# Fitting an antibody to a surface of acids and loops

How does a binder hold a surface rich in acidic side chains and exposed backbone? Water already satisfies such groups, so displacing it calls for well-aimed hydrogen bonds. Here the surface belongs to 6-carboxy-5,6,7,8-tetrahydropterin synthase from Maricaulaceae, and the binder is an antibody Fv. All structures and outcomes are computed predictions, untested by experiment.

Target: MMLISAQVNIEAAHFTPFGADDDARRQIHGHSYLVRAWVAAEPGVEDLDRLRDDLTTVAQPLDHALLNEVEGLAGPSMEAIADFVAQRLAPLWPGLRKVSVARPTLGYEVIRELV

Starting antibody: VH: EVQLVQSGAEVKKPGASVKVSCKASGYTFTDSHMHWVRQAPGQGLEWIGYIKPINGDTTYRRKFQGRVTMTADTSTSTVYMELSSLRSEDTAVYYCARKYGIPGRSTGLAYWGQGTLVTVSS VL: DVQVTQSPSSLSASVGDRVTITCRSSQSPYYFRLRQYFSWYLHKPGKAPQLLIYEASKRASGVPDRFSGSGSGTDFTLTISSLQPEDFATYYCQQGSISTYTFGQGTKVEIK

Backbone model:
């Protein structure tokens, strides 16, 4: 059993709810996220280009988006991003083992394991 | 096919509350936000807010804060909007609506319920 | 609060005329190079609103190509290149911004 992986960078923004409408613009924060997925694969049937393409497609709603407004995303957190990607990638890749979301500049990473 | 079916017309007295339902079908209920929009007689469209069925989080237009409550029941794929302390100015047709889900696009509200007339009179 | 001013409030036109409706927003939707939420709707009495245009310029499915949208930032335009009898309706723009979605006041188009 071999694991294959792919990654995609996304850039997204979010805000923390604020009391005054004119202050909401000052609370918007943009971040770069690194999203990775690992899939169990059979030797000689690896499909790295397809995995990267599927991961890119699944993550596209998040890229250049205000995360607070992304439909199907439970919130603007790294945990919610990982769940969002895992939920949409798992039907395409039954061997999906984990999804991670990192902010490389801070060294923070959230990992969602599936089994 | 996406369908949004709303509850029937309501007549209420000032000071009462009304709860309008919107039953969704034809898509994964938790994949989309549900918006509420109203139109009072002789007036334009007015956005009220939306709910995220995935976790129940809501965002309301400031004008309605404290009087509106939106809830979602994932077991029935139904969203509710409750408006309290009704006034005659709340007489309107109330619509639920959701975006056209094209991945990676900021689409508009493409799917609408049939509307629910709420009349507030003495 | 975001203000969206739509003009004119009403107009009368003949079949075949070119009609232009404008919206001006008090606030640009561009934060961190985000996709723009700006849409146009057609609304007839007794019916639900119909989406015509999204992302300022993209026609929704099934919308005739006589409808076009343009603009960015704070100024947006809906154009009907050749008005048809079925185009009698009220038209609304809508801007999405931080935690709010604001409709313009509407433009009633009357056909002679």
């Amino acid at each position: 059993m071999m694991l294959i992986s792919a990654q995609v960078n996304i850039e997204a923004a979010h805000f923390t709810p604020f009391g005054a409408d004119d202050d909401a613009r000052r609370q918007i924060h943009g971040h770069s996220y690194l999203v990775r997925a690992w899939v169990a694969a059979e030797p000689g049937v690896e499909d790295l280009d397809r995995l990267r393409d599927d991961l890119t497609t699944v993550a596209q709603p998040l890229d250049h988006a205000l995360l607070n407004e992304v439909e199907g995303l439970a919130g603007p957190s790294m945990e919610a991003i990982a769940d969002f990607v895992a939920q949409r990638l798992a039907p395409l890749w039954p061997g999906l083992r984990k999804v991670s979301v990192a902010r490389p500049t801070l060294g923070y990473e959230v990992i969602r394991e599936l089994v | 096919e996406v369908q949004l079916v709303q509850s029937g017309a309501e007549v209420k007295k000032p000071g009462a509350s009304v709860k309008v339902s919107c039953k969704a079908s034809g898509y994964t209920f938790t994949d989309s936000h549900m918006h509420w929009v109203r139109q009072a007689p002789g007036q334009g469209l007015e956005w009220i807010g939306y709910i995220k069925p995935i976790n129940g989080d809501t965002t309301y237009r400031r004008k309605f804060q404290g009087r509106v409550t939106m809830t979602a029941d994932t077991s029935t794929s139904t969203v509710y909007m409750e408006l309290s302390s009704l006034r005659s100015e709340d007489t309107a047709v109330y619509y639920c609506a959701r975006k056209y889900g094209i991945p990676g696009r900021s689409t508009g509200l493409a799917y609408w319920g049939q509307g629910t007339l709420v009349t507030v009179s003495s | 609060d975001v203000q969206v001013t739509q003009s004119p409030s009403s107009l009368s036109a003949s079949v075949g005329d070119r009609v232009t409706i404008t919206c001006r927003s008090s606030q640009s939707p561009y934060y961190f190079r985000l996709r723009q939420y700006f849409s146009w709707y057609l609304h007839k009495p007794g019916k639900a609103p119909q989406l015509l245009i999204y992302e300022a310029s993209k026609r929704a499915s099934g919308v005739p190509d006589r409808f076009s949208g343009s603009g960015s930032g704070t100024d947006f335009t809906l154009t009907i290149s050749s008005l048809q009898p079925e185009d009698f309706a009220t038209y609304y723009c809508q801007q999405g911004s931080i935690s709010t979605y604001t409709f313009g006041q509407g433009t009633k188009v009357e056909i002679k």

Numbering is sequential along each chain and follows no antibody scheme. Each variant is made from, and compared with, the baseline: the best design so far.

## The heavy-chain loops and neighbouring light-chain contacts

Q: Heavy-chain Y50 rests on and hydrogen-bonds to target E69, while heavy-chain P103 grazes target Q60 and P61. Does Y50T with P103A make a weaker or stronger partner?

A: Much weaker, by prediction, and no reliable pose emerges. Threonine may fall short of E69, or losing proline may loosen CDR-H3; the effects cannot be separated.

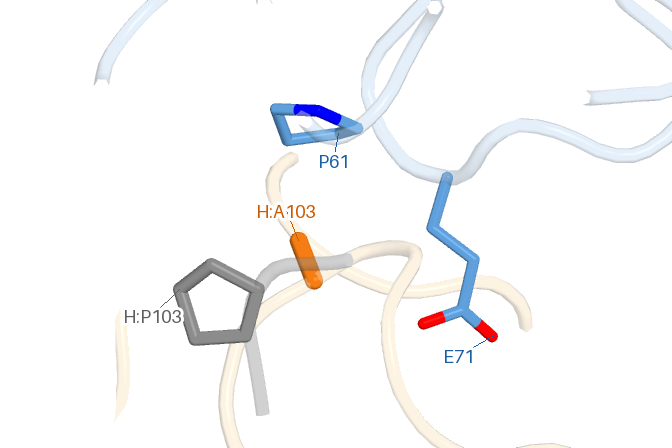
Heavy-chain P103A is overlaid on the baseline pose, with the old side chain gray, the new orange, and target P61 and E71 blue. Here and below, any dashes link polar atoms that lie close in one sampled model; only those that persist from model to model count as bonds in the text.

Q: Light-chain S99 brushes target F15 and E69. Could you tell me whether S99R improves affinity?

A: No, predicted affinity is about steady, and serine stays. Arginine lies against F15 and forms a salt bridge with target D21, perhaps only repaying the cost of immobilising it.

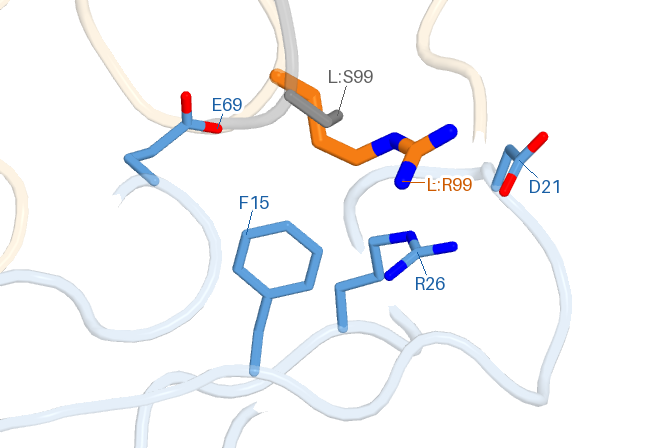
Light-chain S99R appears with target F15, D21, R26 and E69.

Q: Heavy-chain D57 has no lasting contact, and light-chain Y31 leans on target I28. How do heavy-chain D57W and light-chain Y31Q affect recognition?

A: Modelled recognition suffers, and the pose is uncertain. Either the added bulk or the loss of a ring beside I28 could be responsible.

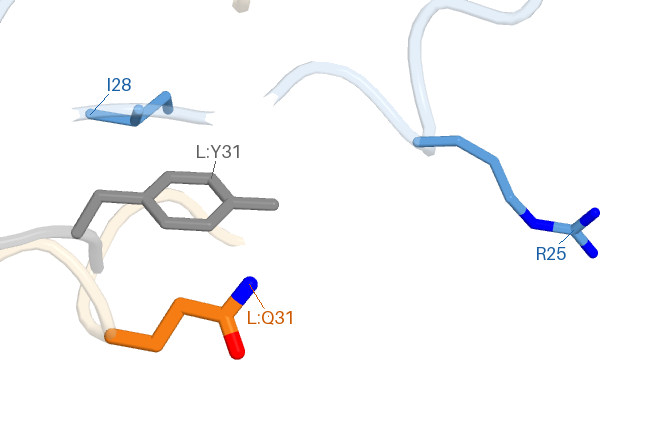
Light-chain Y31Q appears with target R25 and I28.

Q: Heavy-chain K52 hydrogen-bonds to the backbone of target N68. Is the K52V variant a weaker or stronger partner?

A: Weaker, the prediction suggests, with no dependable pose. Valine's short, nonpolar side chain cannot supply that bond, which probably costs CDR-H2 an anchor.

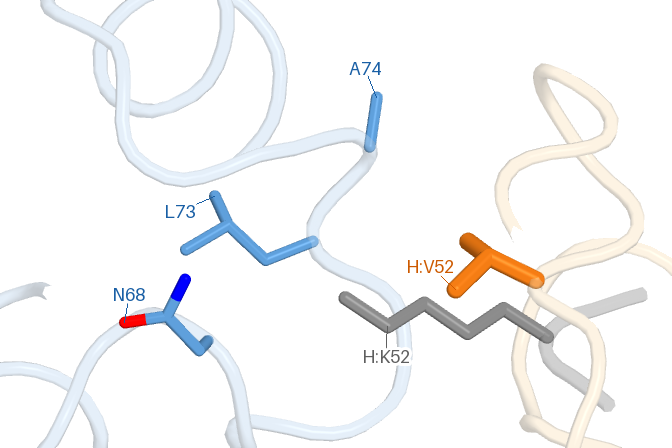
Heavy-chain K52V appears with target N68, L73 and A74.

Q: Heavy-chain H33, in CDR-H1, sits against target E69 and E71. Does H33N improve affinity?

A: Yes, predicted affinity improves, and H33N enters the baseline. Asparagine nestles against E71 and bonds to it through its own backbone. Heavy-chain K52 gains a bond to target L73's backbone, although heavy-chain Y50 loses its hold on E69. The smaller residue may let the loops settle closer.

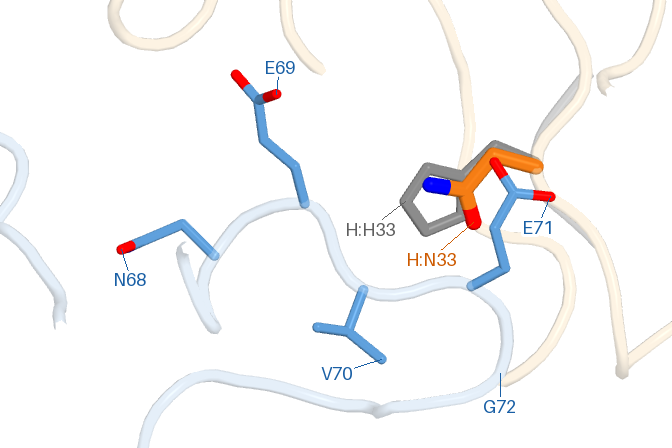
Heavy-chain H33N appears with target N68 through G72.

Q: Light-chain S99 now touches target F15 and bonds through its backbone to target E69. What does S99Y do to recognition?

A: Computed recognition looks essentially the same, so the baseline stands. Tyrosine meets target F15 and A24 but loses the bond, plausibly an even trade.

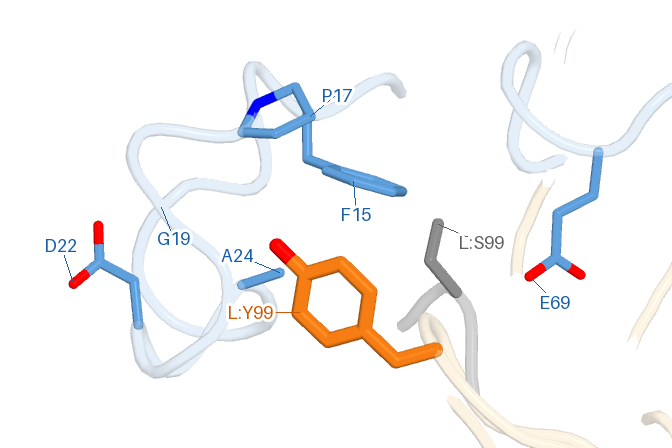
Light-chain S99Y appears with target residues including F15, A24 and E69.

Q: Heavy-chain N33 contacts target E71 and bonds to it through its backbone. Does N33Q make a weaker or stronger partner?

A: Far weaker in the prediction, with no trustworthy pose. Glutamine keeps the amide but adds a carbon. Since histidine also trails asparagine, space here seems tight.

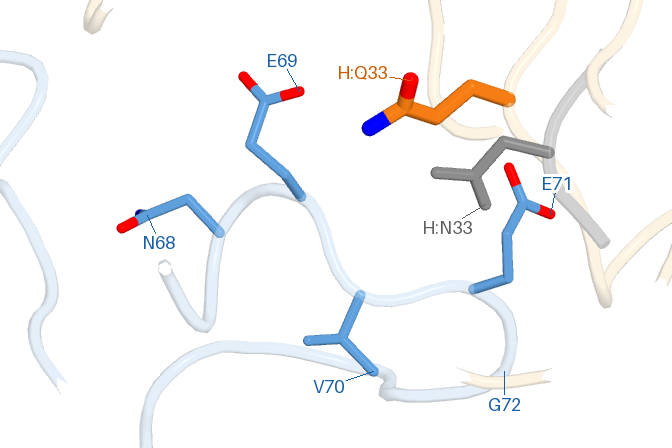
Heavy-chain N33Q appears with target N68 through G72.

## CDR-L1, CDR-H1 and the target's glutamates

Q: Light-chain R33 only skims target H64. Can you tell me whether R33T improves affinity?

A: No, predicted affinity drops. Threonine settles against H64, while heavy-chain P103 and light-chain F32 gain contact with target P61 and A13, respectively. However, light-chain R35 loses its packing and backbone bond with H64, which may matter more.

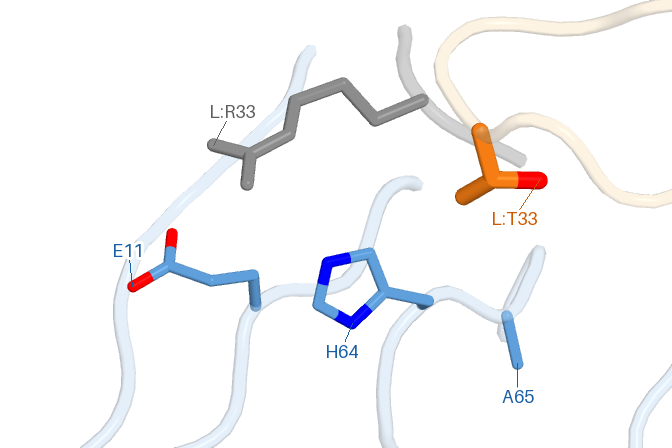
Light-chain R33T appears with target E11, H64 and A65.

Q: Heavy-chain D31 has a backbone bond with target G72 and a salt bridge with target R88; heavy-chain I54 touches target A74. How does D31Q with I54H affect recognition?

A: Predicted recognition suffers badly, leaving the pose unresolved. Removing the charge or putting a polar ring beside alanine could each contribute.

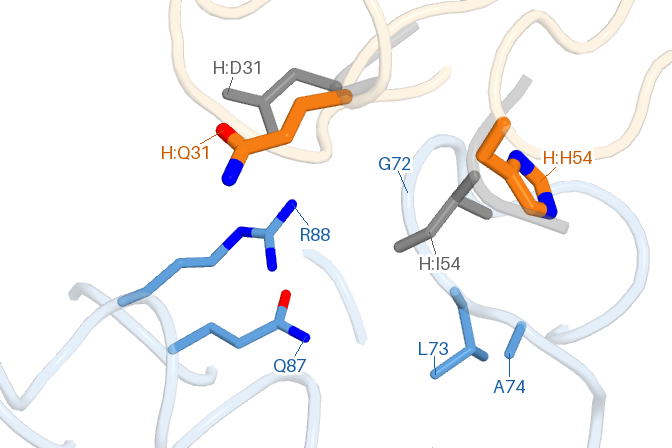
Heavy-chain D31Q and I54H appear with target residues including G72, A74 and R88.

Q: Beside heavy-chain D31, which holds target G72 and R88, heavy-chain S32 hydrogen-bonds to target E71. Does D31E with S32H make a weaker or stronger partner?

A: Stronger, by prediction, and both mutations join the baseline. E31 merely grazes the target, but H32 both bonds to E71 and lies against it. Heavy-chain N33 and K52 gain bonds to the backbones of target E69 and V70, respectively. This network may outweigh the lost salt bridge, though this variant cannot apportion credit.

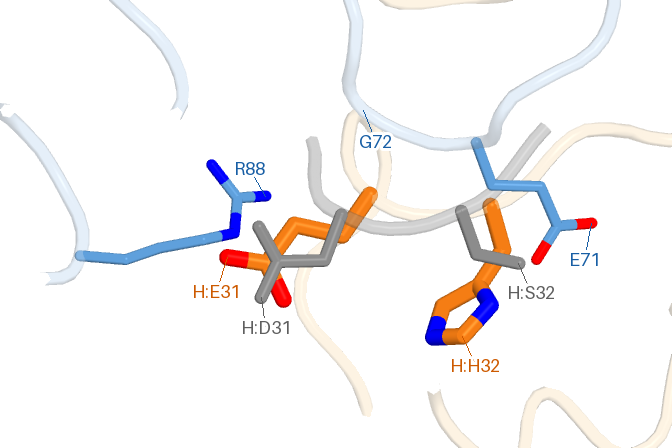
Heavy-chain D31E and S32H appear with target E71, G72 and R88.

Q: Heavy-chain Y50 now only brushes target N68 and E69. Does Y50K improve affinity?

A: No, computed affinity falls sharply, despite a salt bridge to E69 and renewed contacts at heavy-chain E31. Heavy-chain H32 loses its packing, and the bonds to the E69 and V70 backbones vanish. Pairing charges seems poor compensation for that network.

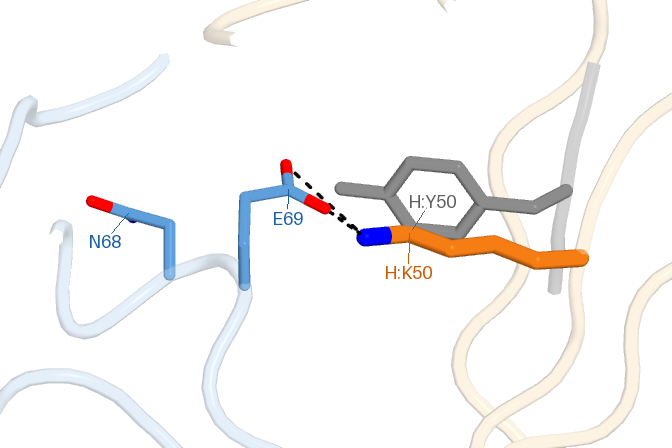
Heavy-chain Y50K appears with target N68 and E69.

Q: Heavy-chain E31 lightly touches target E71, G72 and R88. Could you explain the effect of E31N on recognition?

A: Modelled recognition suffers. Asparagine bonds to R88 and, backbone to backbone, to G72, while light-chain F32 gains packing. Yet the pose shifts, sacrificing the same network contacts as the previous variant. A closer grip here may pull neighbouring residues out of place.

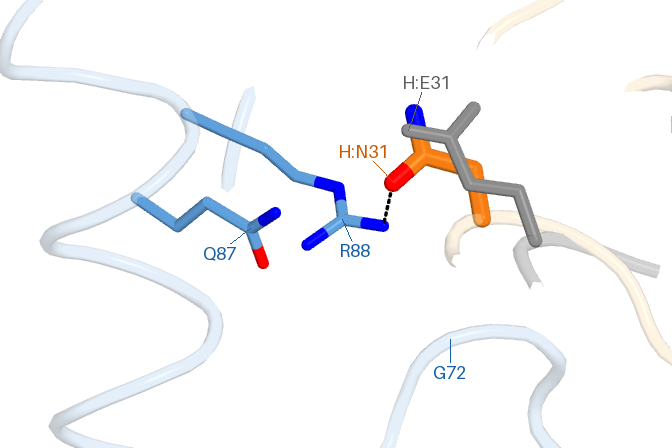
Heavy-chain E31N appears with target G72, Q87 and R88.

Q: Light-chain Y101, in CDR-L3, hydrogen-bonds to target E69. Is the Y101N variant a weaker or stronger partner?

A: It is predicted to be much weaker. Asparagine makes no stable contact, the pose moves, and the heavy-chain network frays again. Tyrosine probably supplies the reach needed to hold E69.

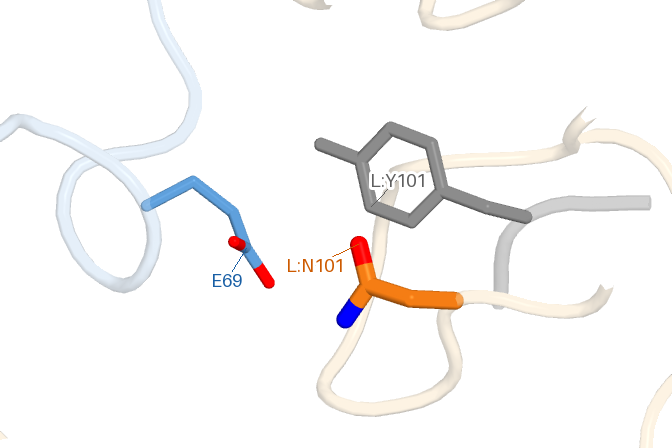
Light-chain Y101N appears with target E69.

Q: Heavy-chain H32 bonds to and rests against target E71. Does the reversion H32S improve affinity?

A: No, predicted affinity drops steeply. Serine keeps the bond but not the packing. Heavy-chain N33 and light-chain S99 gain bonds, yet those to the target's E69 and V70 backbones disappear. This isolates histidine's value alongside heavy-chain E31, suggesting that its ring seats the loop.

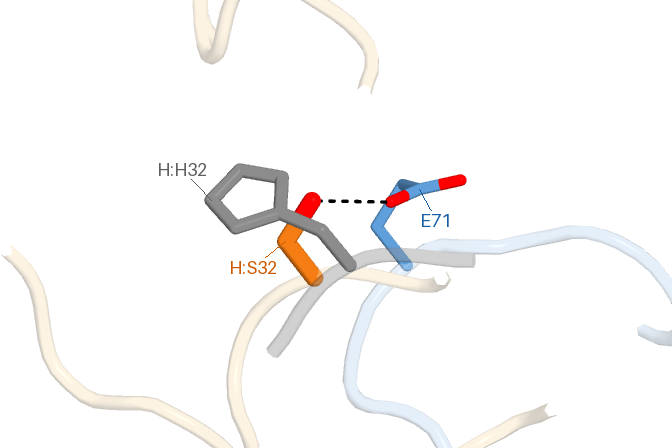
Heavy-chain H32S appears with target E71.

## The flanking contacts of CDR-L1 and CDR-H2

Q: Light-chain Y31 lies against target I28. What does Y31F mean for recognition?

A: Predicted recognition improves, and the baseline takes Y31F. Phenylalanine still meets I28, while light-chain I98 loses contact with target R25. The contacts do not explain the gain, though dropping a hydroxyl may suit a nonpolar neighbour.

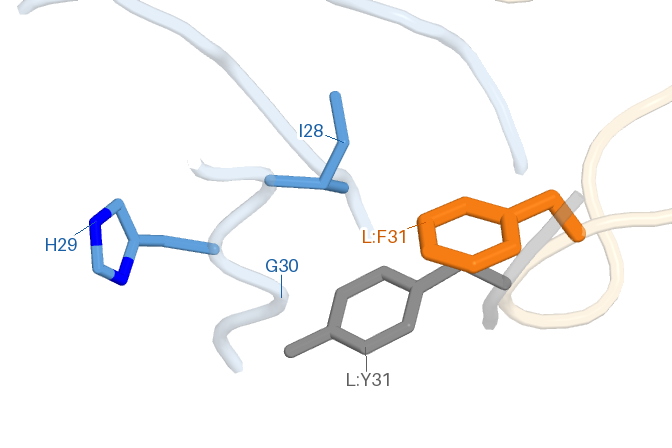
Light-chain Y31F appears with target I28, H29 and G30.

Q: Heavy-chain T30 grazes target G72; light-chain R35 bonds to the backbones of target D63 and H64 and leans on H64. Does heavy-chain T30Q with light-chain R35H make a weaker or stronger partner?

A: Far weaker, as modelled. Q30 still grazes G72, but H35 has no lasting contact, the pose shifts, and heavy-chain N33 loses bonds. Losing arginine's reach is a plausible cause, although neither mutation is tested alone.

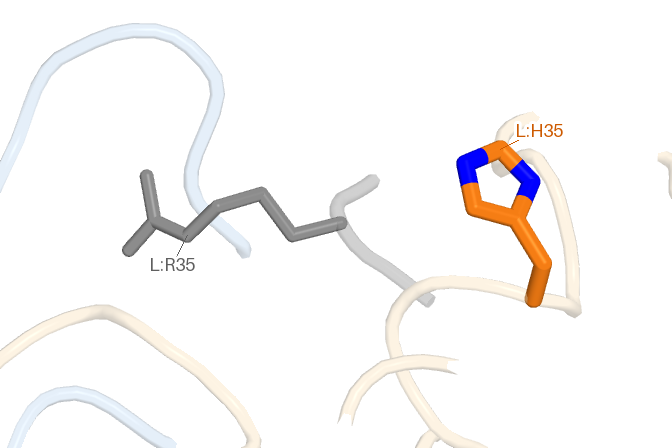
Light-chain R35H appears with the old binder overlaid on the new pose and no target residue near enough to draw.

Q: Heavy-chain N55 rests on target A74. Would N55T improve affinity?

A: No, predicted affinity drops greatly. Threonine still touches A74, but despite some gains elsewhere, heavy-chain H32 loses its packing and heavy-chain N33 its bonds to target E69 and E71. The local contact offers no explanation; a branched side chain might reshape CDR-H2.

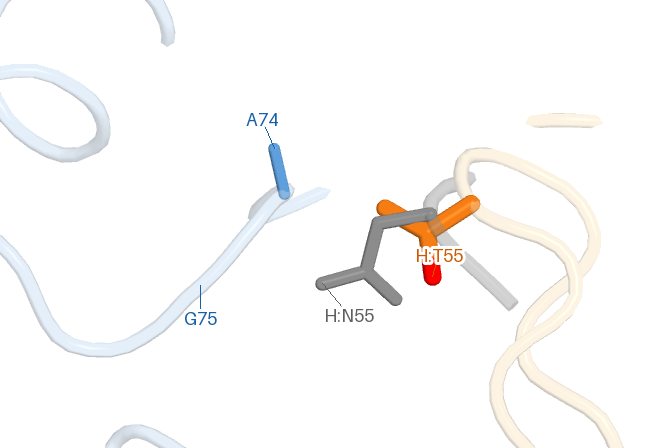
Heavy-chain N55T appears with target A74 and G75.

## The whole interface

The best design carries heavy-chain D31E, S32H and H33N with light-chain Y31F. It is predicted to bind far better than the starting antibody, with moderate confidence in the interface.

Its sequence: VH: EVQLVQSGAEVKKPGASVKVSCKASGYTFTEHNMHWVRQAPGQGLEWIGYIKPINGDTTYRRKFQGRVTMTADTSTSTVYMELSSLRSEDTAVYYCARKYGIPGRSTGLAYWGQGTLVTVSS VL: DVQVTQSPSSLSASVGDRVTITCRSSQSPYFFRLRQYFSWYLHKPGKAPQLLIYEASKRASGVPDRFSGSGSGTDFTLTISSLQPEDFATYYCQQGSISTYTFGQGTKVEIK

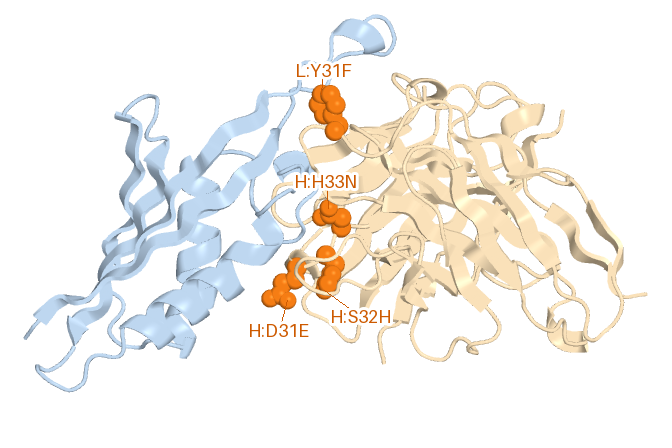
The final complex shows the target in pale blue, the binder in pale orange and the mutated side chains as orange spheres.

The predictions favor a close polar fit along target N68 to L73. On the heavy chain, that means histidine at 32 against target E71, compact asparagine at 33, and lysine at 52 reaching the target's backbone. Glutamate fares better than asparagine at 31, and Y50 and N55 are best retained.

On the light chain, they favor tyrosine at 101 reaching target E69, a nonpolar ring at 31 against target I28, and probably arginine at 35 along target D63 and H64, with R33 kept nearby. Position 99 accepts larger residues without benefit.

They argue against shortening the long hydrogen-bond donors, enlarging heavy-chain N33, or adding a salt bridge at the expense of bonds to the target's backbone.